Target, a DUF4398 domain-containing protein from Verrucomicrobiota: MKHRTAFWLMLALVLSQAMAPLSGNEADDQPHMREAIGHLEAARTAKAPLTSLNAARKELVSAKPNKKGQRKDAIAYVDEAIAYATTGDRAKMQEKITKAISNVKSGIARSK

Starting nanobody: EVQLVESGGGLVQAGGSLRLSCVASGIFGIDQPPAWYRQPPGNERDWVATIYRGVILLADSVKGRFTVSRDNAKNTLYLQMNSLEPEDTATYYCWDFDRDIWGQGTLVTVSS

Co-folded model of the target and the binder:
């Protein structure tokens, strides 16, 4: 009587689910914040960064609020980046993008 | 199509005040950060002021003397200039950053 094949199939299914790369719900909790990172990185190299910055802002507005305000702070830094884009000070724009990304990453890590 | 018309320039003594207006024929959208620039005689256009959502940026040379505001109901951007100095002499332009559209400008002359 051999049930080893059924055992390995059930073990493989458990391993498949256990191989979900995140032990927590990080990816499931803040998909909009993850999308915002992509748009913020695109804005760093774009000749016309406003399109990417606005896309990032839209994603952040759609995201779940964070308990410590990381989403709100990221939105504020995106708004500053957009404003600095109008000044010709690309270095300041990049600084605000970096601060926005930092807050997004913190907000993803603290999702609960 | 959006057109921008600046007004309020003129001749003023040093220490005086002027209020510039920029009226848009279309809407300064919430995603459309307008800005004030100025071009001193014989020089390049320099950024002066930006207002976007809750962000107000002013060039270091005008901080404490100029303020920027907008009236969305009138599609109008304002620049309040106080404590004017001869180096503030320039043609002042309103700029729609997203559309890359400039007004024709309004001349400010500050005499000593």
């Amino acid at each position: 009587m051999k049930h080893r094949t059924a055992f390995w199939l059930m073990l493989a299914l458990v391993l498949s689910q256990a191989m979900a790369p995140l032990s927590g719900n990080e990816a499931d909790d803040q998909p909009h914040m993850r999308e915002a990172i992509g748009h913020l990185e695109a804005a760093r190299t774009a000749k016309a960064p406003l399109t990417s910055l606005n896309a990032a802002r839209k994603e952040l507005v759609s995201a779940k609020p964070n308990k410590k305000g990381q989403r709100k702070d990221a939105i504020a830094y995106v708004d500053e980046a957009i404003a600095y884009a109008t000044t010709g000070d690309r270095a300041k724009m990049q600084e605000k993008i970096t601060k926005a990304i930092s807050n997004v990453k913190s907000g993803i890590a603290r999702s609960k | 199509e959006v057109q921008l018309v600046e007004s309020g320039g003129g001749l003023v003594q040093a220490g005086g005040s002027l209020r510039l207006s920029c009226v848009a024929s279309g809407i300064f959208g919430i995603d459309q950060p307008p800005a004030w620039y100025r071009q001193p005689p014989g020089n390049e256009r320099d950024w002066v002021a930006t207002i976007y959502r809750g962000v107000i940026l002013l060039a270091d040379s005008v901080k404490g003397r100029f303020t920027v505001s907008r009236d969305n109901a009138k599609n109008t951007l304002y620049l309040q200039m106080n404590s004017l100095e001869p180096e503030d002499t320039a043609t002042y332009y309103c700029w729609d950053f997203d559309r890359d559209i400039w007004g024709q400008g309004t001349l400010v002359t500050v005499s000593s």

The site is mostly helical: target L50, N54 and R57 in one stretch, and D79, E80, I82, A83, Y84, T86 and T87 in another, followed by loop residue G88. The nanobody meets it with all three CDRs and framework residues Y37 and W47. Numbering runs sequentially along each chain, not by an antibody scheme. All structures and binding outcomes here are computed; none is measured. Each design is built on the incumbent, the best so far, and compared with it.

## Design 1: P33D/V55A

The P33D/V55A variant's predicted affinity drops sharply, and no reliable pose emerges. In the incumbent, CDR1's P33 rests on target L50, I82 and T86, and CDR2's V55 on target D79, E80 and A83. A charge beside that largely nonpolar first patch may be costly, as may trimming the valine.

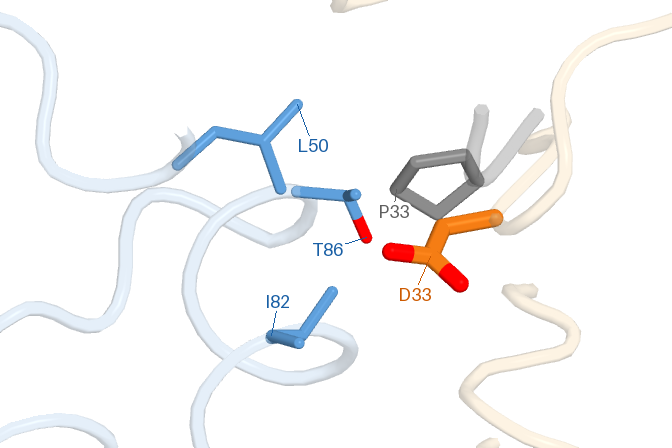
P33D overlaid on the earlier pose near target L50, I82 and T86, with the old side chain gray, the new orange and the target blue. Throughout, dashed lines are the polar contacts of just the one model drawn; the discussion ignores those that don't recur across predictions.

## Design 2: D31T/P33Q/V55T/F97I

Modelled binding of D31T/P33Q/V55T/F97I falls far short of the incumbent's. Binder T31 and Q33 hold no lasting contact, and T55 keeps only target A83. In CDR3, F97 covered target L50, A85 and T86, whereas isoleucine reaches only T86. Binder D98 also leaves target L50, so packing thins at several places.

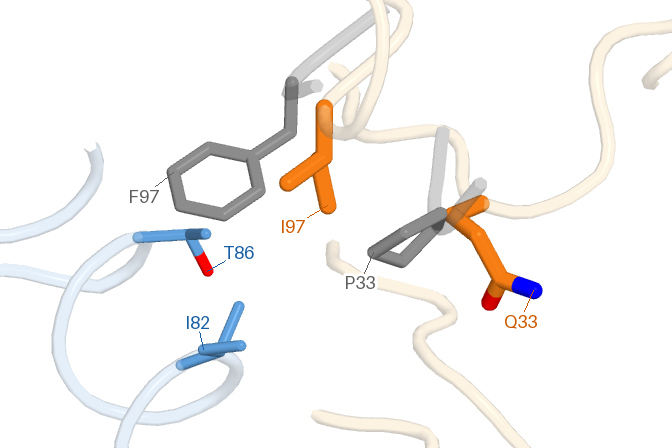
F97I and P33Q near target I82 and T86, with the old binder overlaid on the new pose.

## Design 3: P33I/R53K/L57M/F97Y

Computed against the incumbent, P33I/R53K/L57M/F97Y is strongly negative for binding. In CDR2, K53 and M57 keep their predecessors' packing partners. However, binder I33 loses proline's contacts, Y97 retains only target L50, and V55 leaves target E80. Hydrophobicity alone does not preserve position 33's fit here.

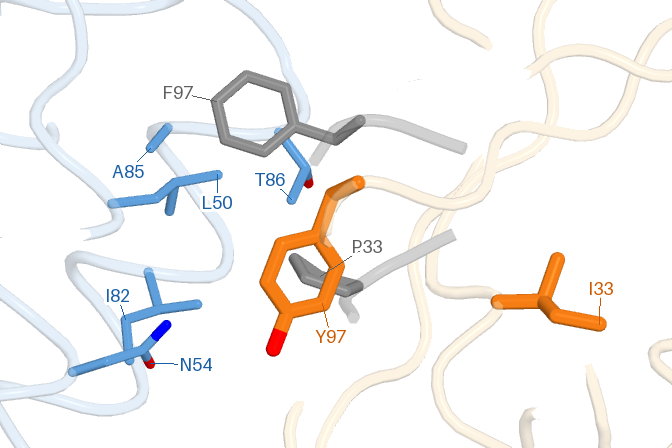
F97Y and P33I near target L50, I82, A85 and T86.

## Design 4: Y52L/F97I

Bottom line on Y52L/F97I: much poorer predicted binding. In CDR2, leucine meets target D79 and I82 just as tyrosine did, while binder I97 keeps target L50 and T86 but misses A85. Aliphatic chains may cover these surfaces less well than rings, though neither swap is isolated.

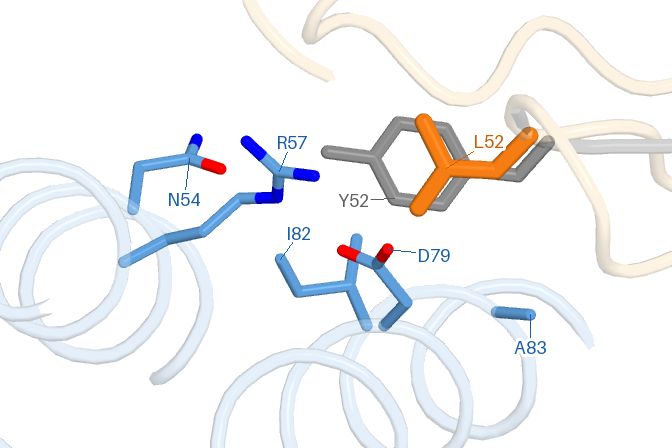
Y52L near target D79, I82 and A83.

## Design 5: D31T/A35I/R53W/L57Q

With D31T/A35I/R53W/L57Q, recognition of the target is expected to deteriorate severely. No dependable pose is found. Tryptophan removes a like-charge pairing with target R57 but adds bulk, as does isoleucine where binder A35 grazed target T86. Glutamine puts a polar group where leucine lay on target A83 and Y84.

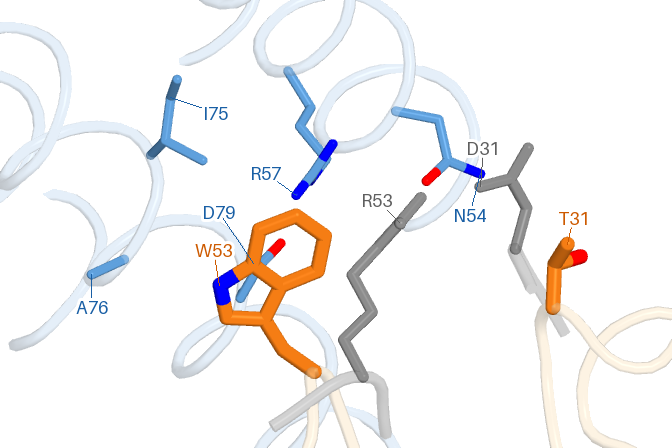
R53W and D31T overlaid on the earlier pose near target N54, R57 and D79.

## Design 6: F97Y

The F97Y variant's predicted affinity is about maintained, and the incumbent stays. Tyrosine covers target L50, A85 and T86 as phenylalanine does, suggesting that the hydroxyl is accommodated but adds little.

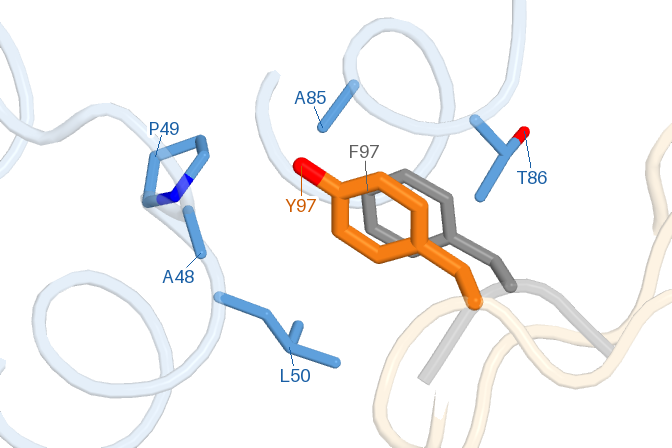
F97Y near target L50, A85 and T86.

## Design 7: Q32N

Q32N outperforms the incumbent in modelled binding and is carried forward. Neither amide at this CDR1 position touches the target consistently, so contacts do not explain the gain.

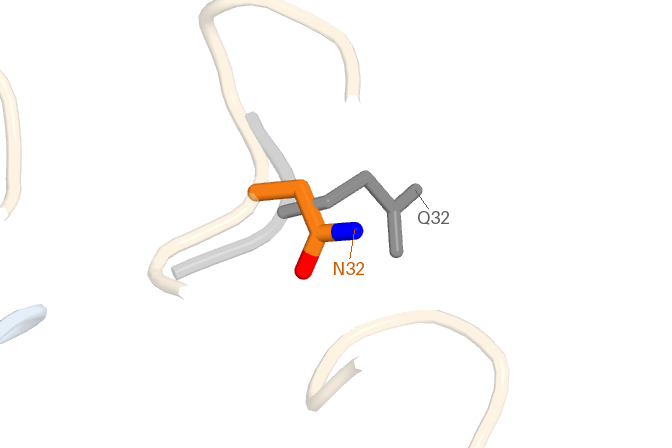
Q32N, with no target residue close enough to draw.

## Design 8: L57E/F97L

The computed outcome for L57E/F97L is heavily negative, with no trustworthy pose. Glutamate would bring a charge onto target A83 and Y84, near acidic E80, and leucine removes the ring over target L50, A85 and T86. Either could contribute.

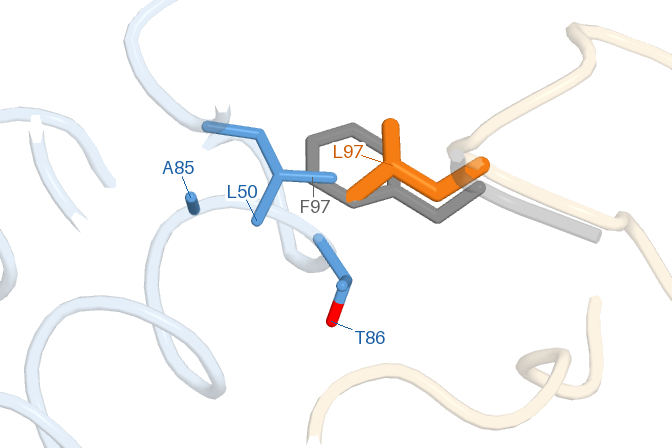
F97L overlaid on the earlier pose near target L50, A85 and T86.

## Design 9: G54S/L58Y

The verdict on G54S/L58Y is improved predicted binding, and both swaps join Q32N in the incumbent. Neither CDR2 position contacts the target steadily, before or after. An effect on loop shape is possible, but cannot be assigned to either swap.

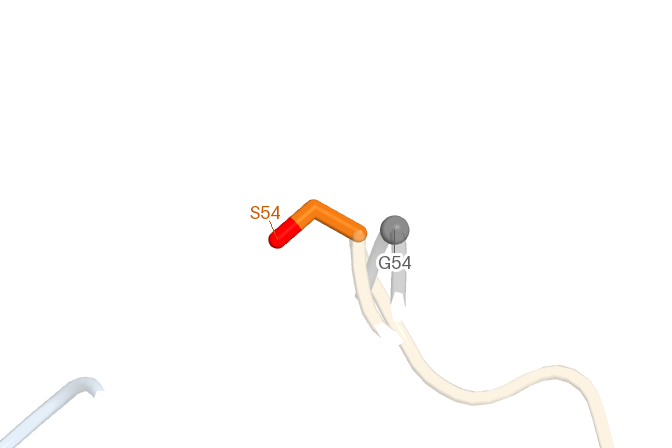
G54S, with no target residue within drawing range.

## Design 10: D31E/Y52R/L57I/D98T

Should D31E/Y52R/L57I/D98T be made, recognition is predicted to worsen greatly. Binder R52 forms a salt bridge with target D79 but sits near positive target R57, and the incumbent's bridge from binder R53 to D79 disappears. Binder E31 leaves target N54, T98 only grazes target L50, and V55 loses target A83. The new bridge appears to be a trade rather than an addition.

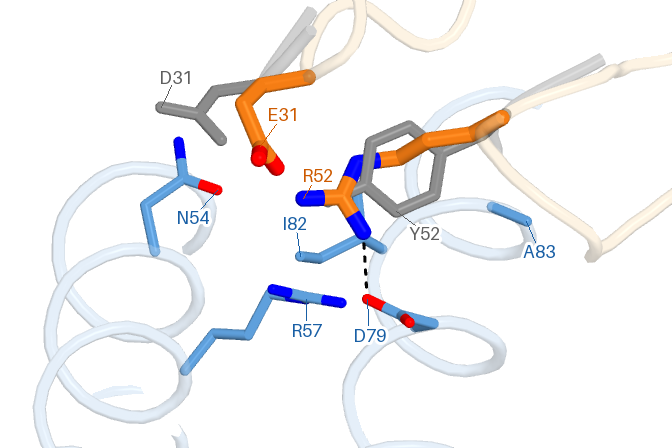
Y52R and D31E near target N54, R57, D79 and I82.

## Design 11: D31E/Y52T

The D31E/Y52T variant's computed affinity decreases. Binder T52 touches target A83 instead of D79 and I82, P33 leaves target T86, and R53 loses its salt bridge. New hydrogen bonds, from binder S54 to target D79 and a backbone one between binder E31 and target N54, apparently do not compensate.

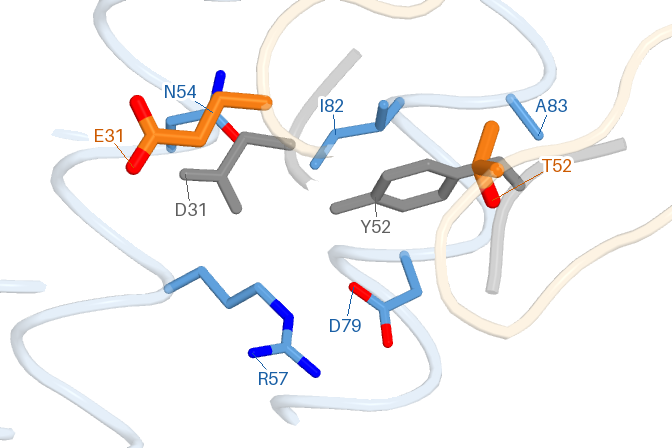
Y52T and D31E near target N54, D79, I82 and A83.

## Design 12: T50P/Y52V/L57F/D98G

T50P/Y52V/L57F/D98G trails the incumbent by a wide margin in predicted binding. CDR2's T50 both packs against and hydrogen-bonds to target T86; proline has no hydroxyl and touches target A83 and T87 instead. Binder V52 and F57 each gain a partner, but P33 also leaves T86. The weakened hold on that threonine may matter more.

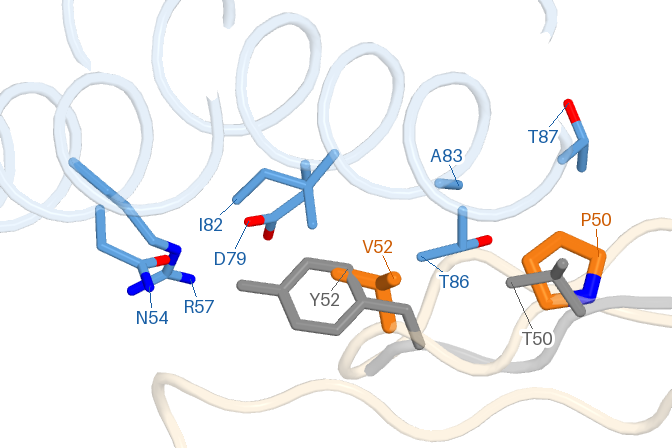
Y52V and T50P near target D79, I82, A83, T86 and T87.

## Design 13: F97A

Computed against the incumbent, F97A is strongly negative for binding. Alanine merely brushes target T86, where the ring spanned L50, A85 and T86. Binder T50 stops packing on T86 and D98 leaves target L50, although binder N32 now reaches target L50 and N54. With these loops, the ring seems to support neighbouring contacts too.

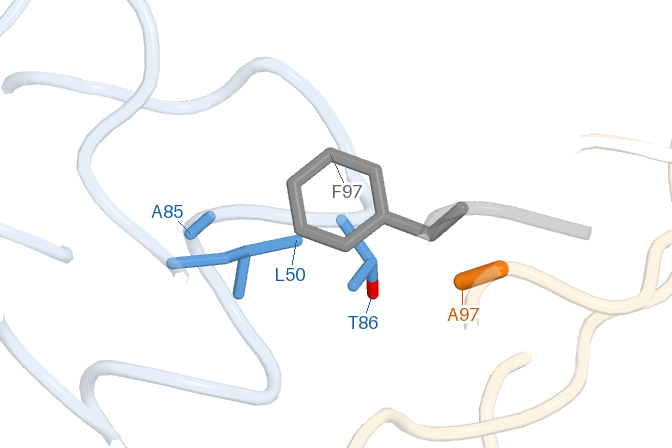
F97A near target L50, A85 and T86.

## Design 14: T50K/Y52H/L57N/F97Y

Bottom line on T50K/Y52H/L57N/F97Y: far poorer modelled binding, without a credible pose. F97Y was tolerated alone, which casts suspicion on CDR2. Lysine is long and charged for threonine's place against target A83 and T86, while histidine and asparagine offer less nonpolar surface than the residues they replace.

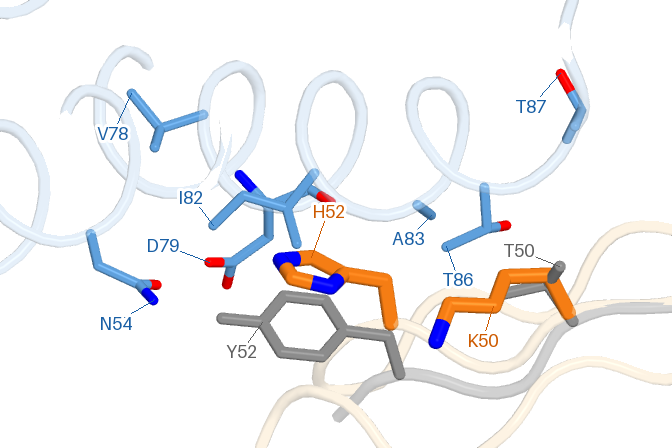
Y52H and T50K overlaid on the earlier pose near target D79, I82, A83 and T86.

## Design 15: Y52W/L57V

With Y52W/L57V, recognition is expected to deteriorate sharply. Tryptophan keeps target D79 and I82, while valine keeps target Y84 but loses A83. The hydrogen bonds from binder Y37 and T50 to target T86 both vanish, suggesting that the resized side chains shift how the nanobody sits.

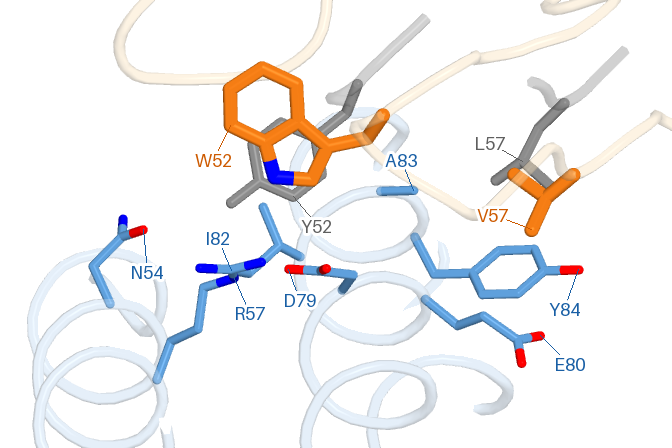
Y52W and L57V near target D79, I82, A83 and Y84.

## Design 16: D31T

The D31T variant's predicted affinity declines. In CDR1, aspartate's packing against target N54 gives way to a backbone hydrogen bond with the same residue. That exchange does not clearly account for the loss.

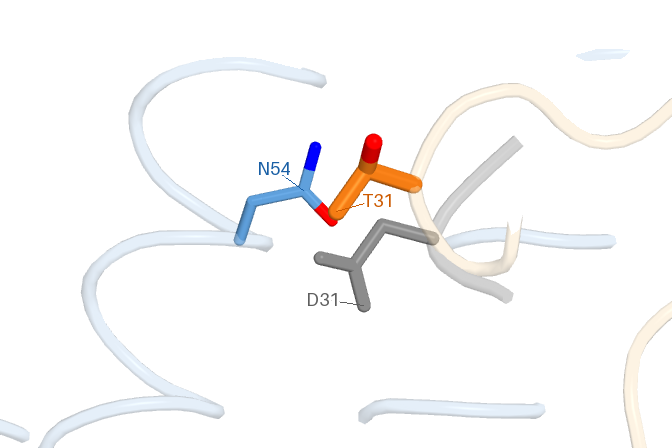
D31T near target N54, with the old binder overlaid on the new pose.

## Design 17: P33W/T50D/L57F/D98S

Modelled binding of P33W/T50D/L57F/D98S lags far behind the incumbent's, and the pose is uncertain. Tryptophan may crowd proline's place on target L50, I82 and T86, and aspartate would put a charge against target A83 and T86. The four effects cannot be separated.

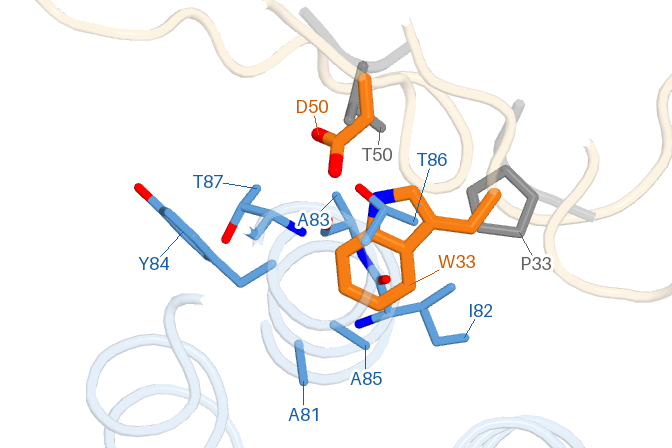
P33W and T50D overlaid on the earlier pose near target I82, A83 and T86.

## Design 18: P33A/P34L/F97A/D98N

The computed outcome for P33A/P34L/F97A/D98N is positive, and all four swaps are kept. Binder A33, A97 and N98 only skim the target around L50, I82 and T86, where their predecessors packed. Position 34 remains out of steady contact, and binder R53 loses its salt bridge. Contacts therefore do not explain the gain. Replacing two prolines may let CDR1 settle differently, making F97A acceptable despite its cost alone.

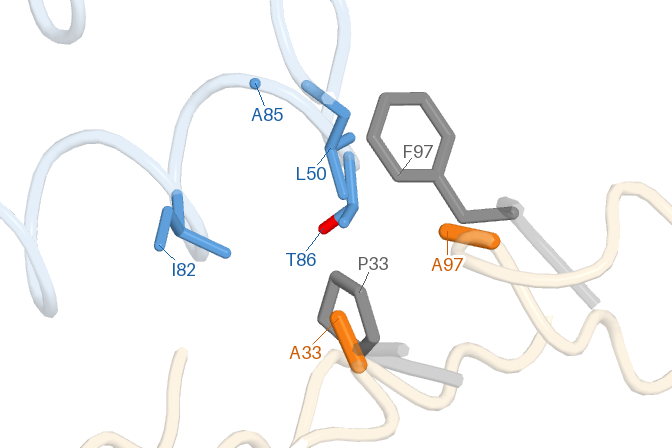
F97A and P33A near target L50, I82, A85 and T86.

## Design 19: T50I/Y52L/V55S/L57F

The verdict on T50I/Y52L/V55S/L57F is much poorer predicted binding, with no reliable pose. Isoleucine cannot supply threonine's hydrogen bond to target T86, and the other swaps reshape the CDR2 surface lying along target D79 to Y84.

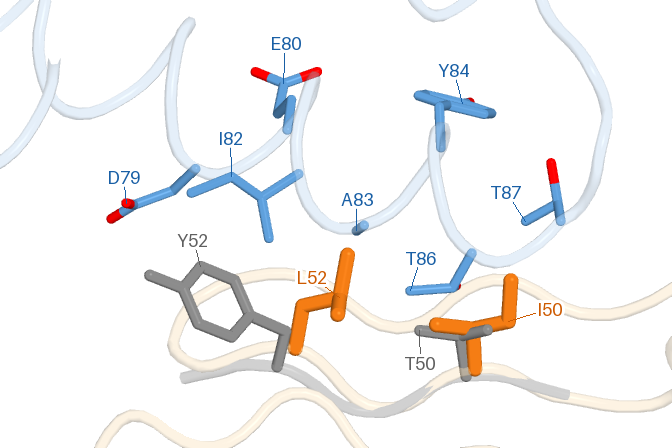
Y52L and T50I overlaid on the earlier pose near target D79, I82, A83 and T86.

## What the target wants

The best design overall is design 18, carrying Q32N/P33A/P34L/G54S/L58Y/F97A/D98N. Its predicted binding is far better than the starting nanobody's, and its modelled interface is confident.

Final sequence: EVQLVESGGGLVQAGGSLRLSCVASGIFGIDNALAWYRQPPGNERDWVATIYRSVILYADSVKGRFTVSRDNAKNTLYLQMNSLEPEDTATYYCWDANRDIWGQGTLVTVSS

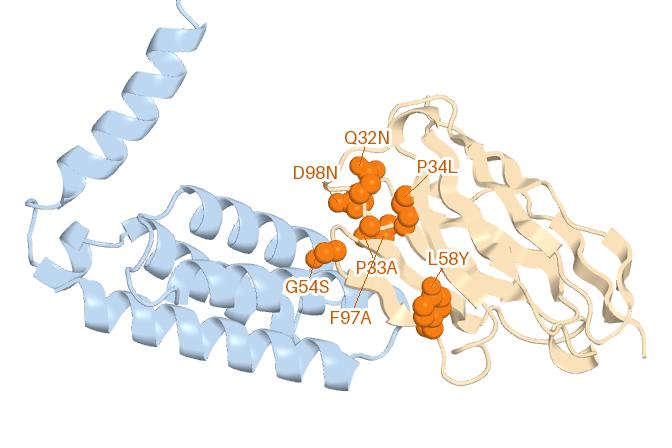
The final complex, with the target pale blue, the binder pale orange and side chains that differ from the start as orange spheres.

The predictions favor keeping the original grip on the target helix from D79 to T87. Target T86 takes hydrogen bonds from binder T50 and, through its backbone, from Y37, while binder W95 packs against it and W47 covers target T87. In CDR2, the preferred set is a small hydroxyl-bearing residue at 50, tyrosine at 52 over target D79 and I82, and medium aliphatic chains at 55 and 57 over target E80, A83 and Y84. Binder R53 stays against target R57 despite their shared charge.

Every design altering binder 50, 52, 55 or 57 is predicted to bind worse, though always with several swaps at once. Added charge or bulk there is best avoided, as is threonine at binder 31. Position 97 depends on context: phenylalanine or tyrosine suits the proline-containing CDR1, while alanine is favored only alongside P33A/P34L/D98N. The predicted gains come from swaps outside the central grip, and none adds firm target packing at the swapped positions.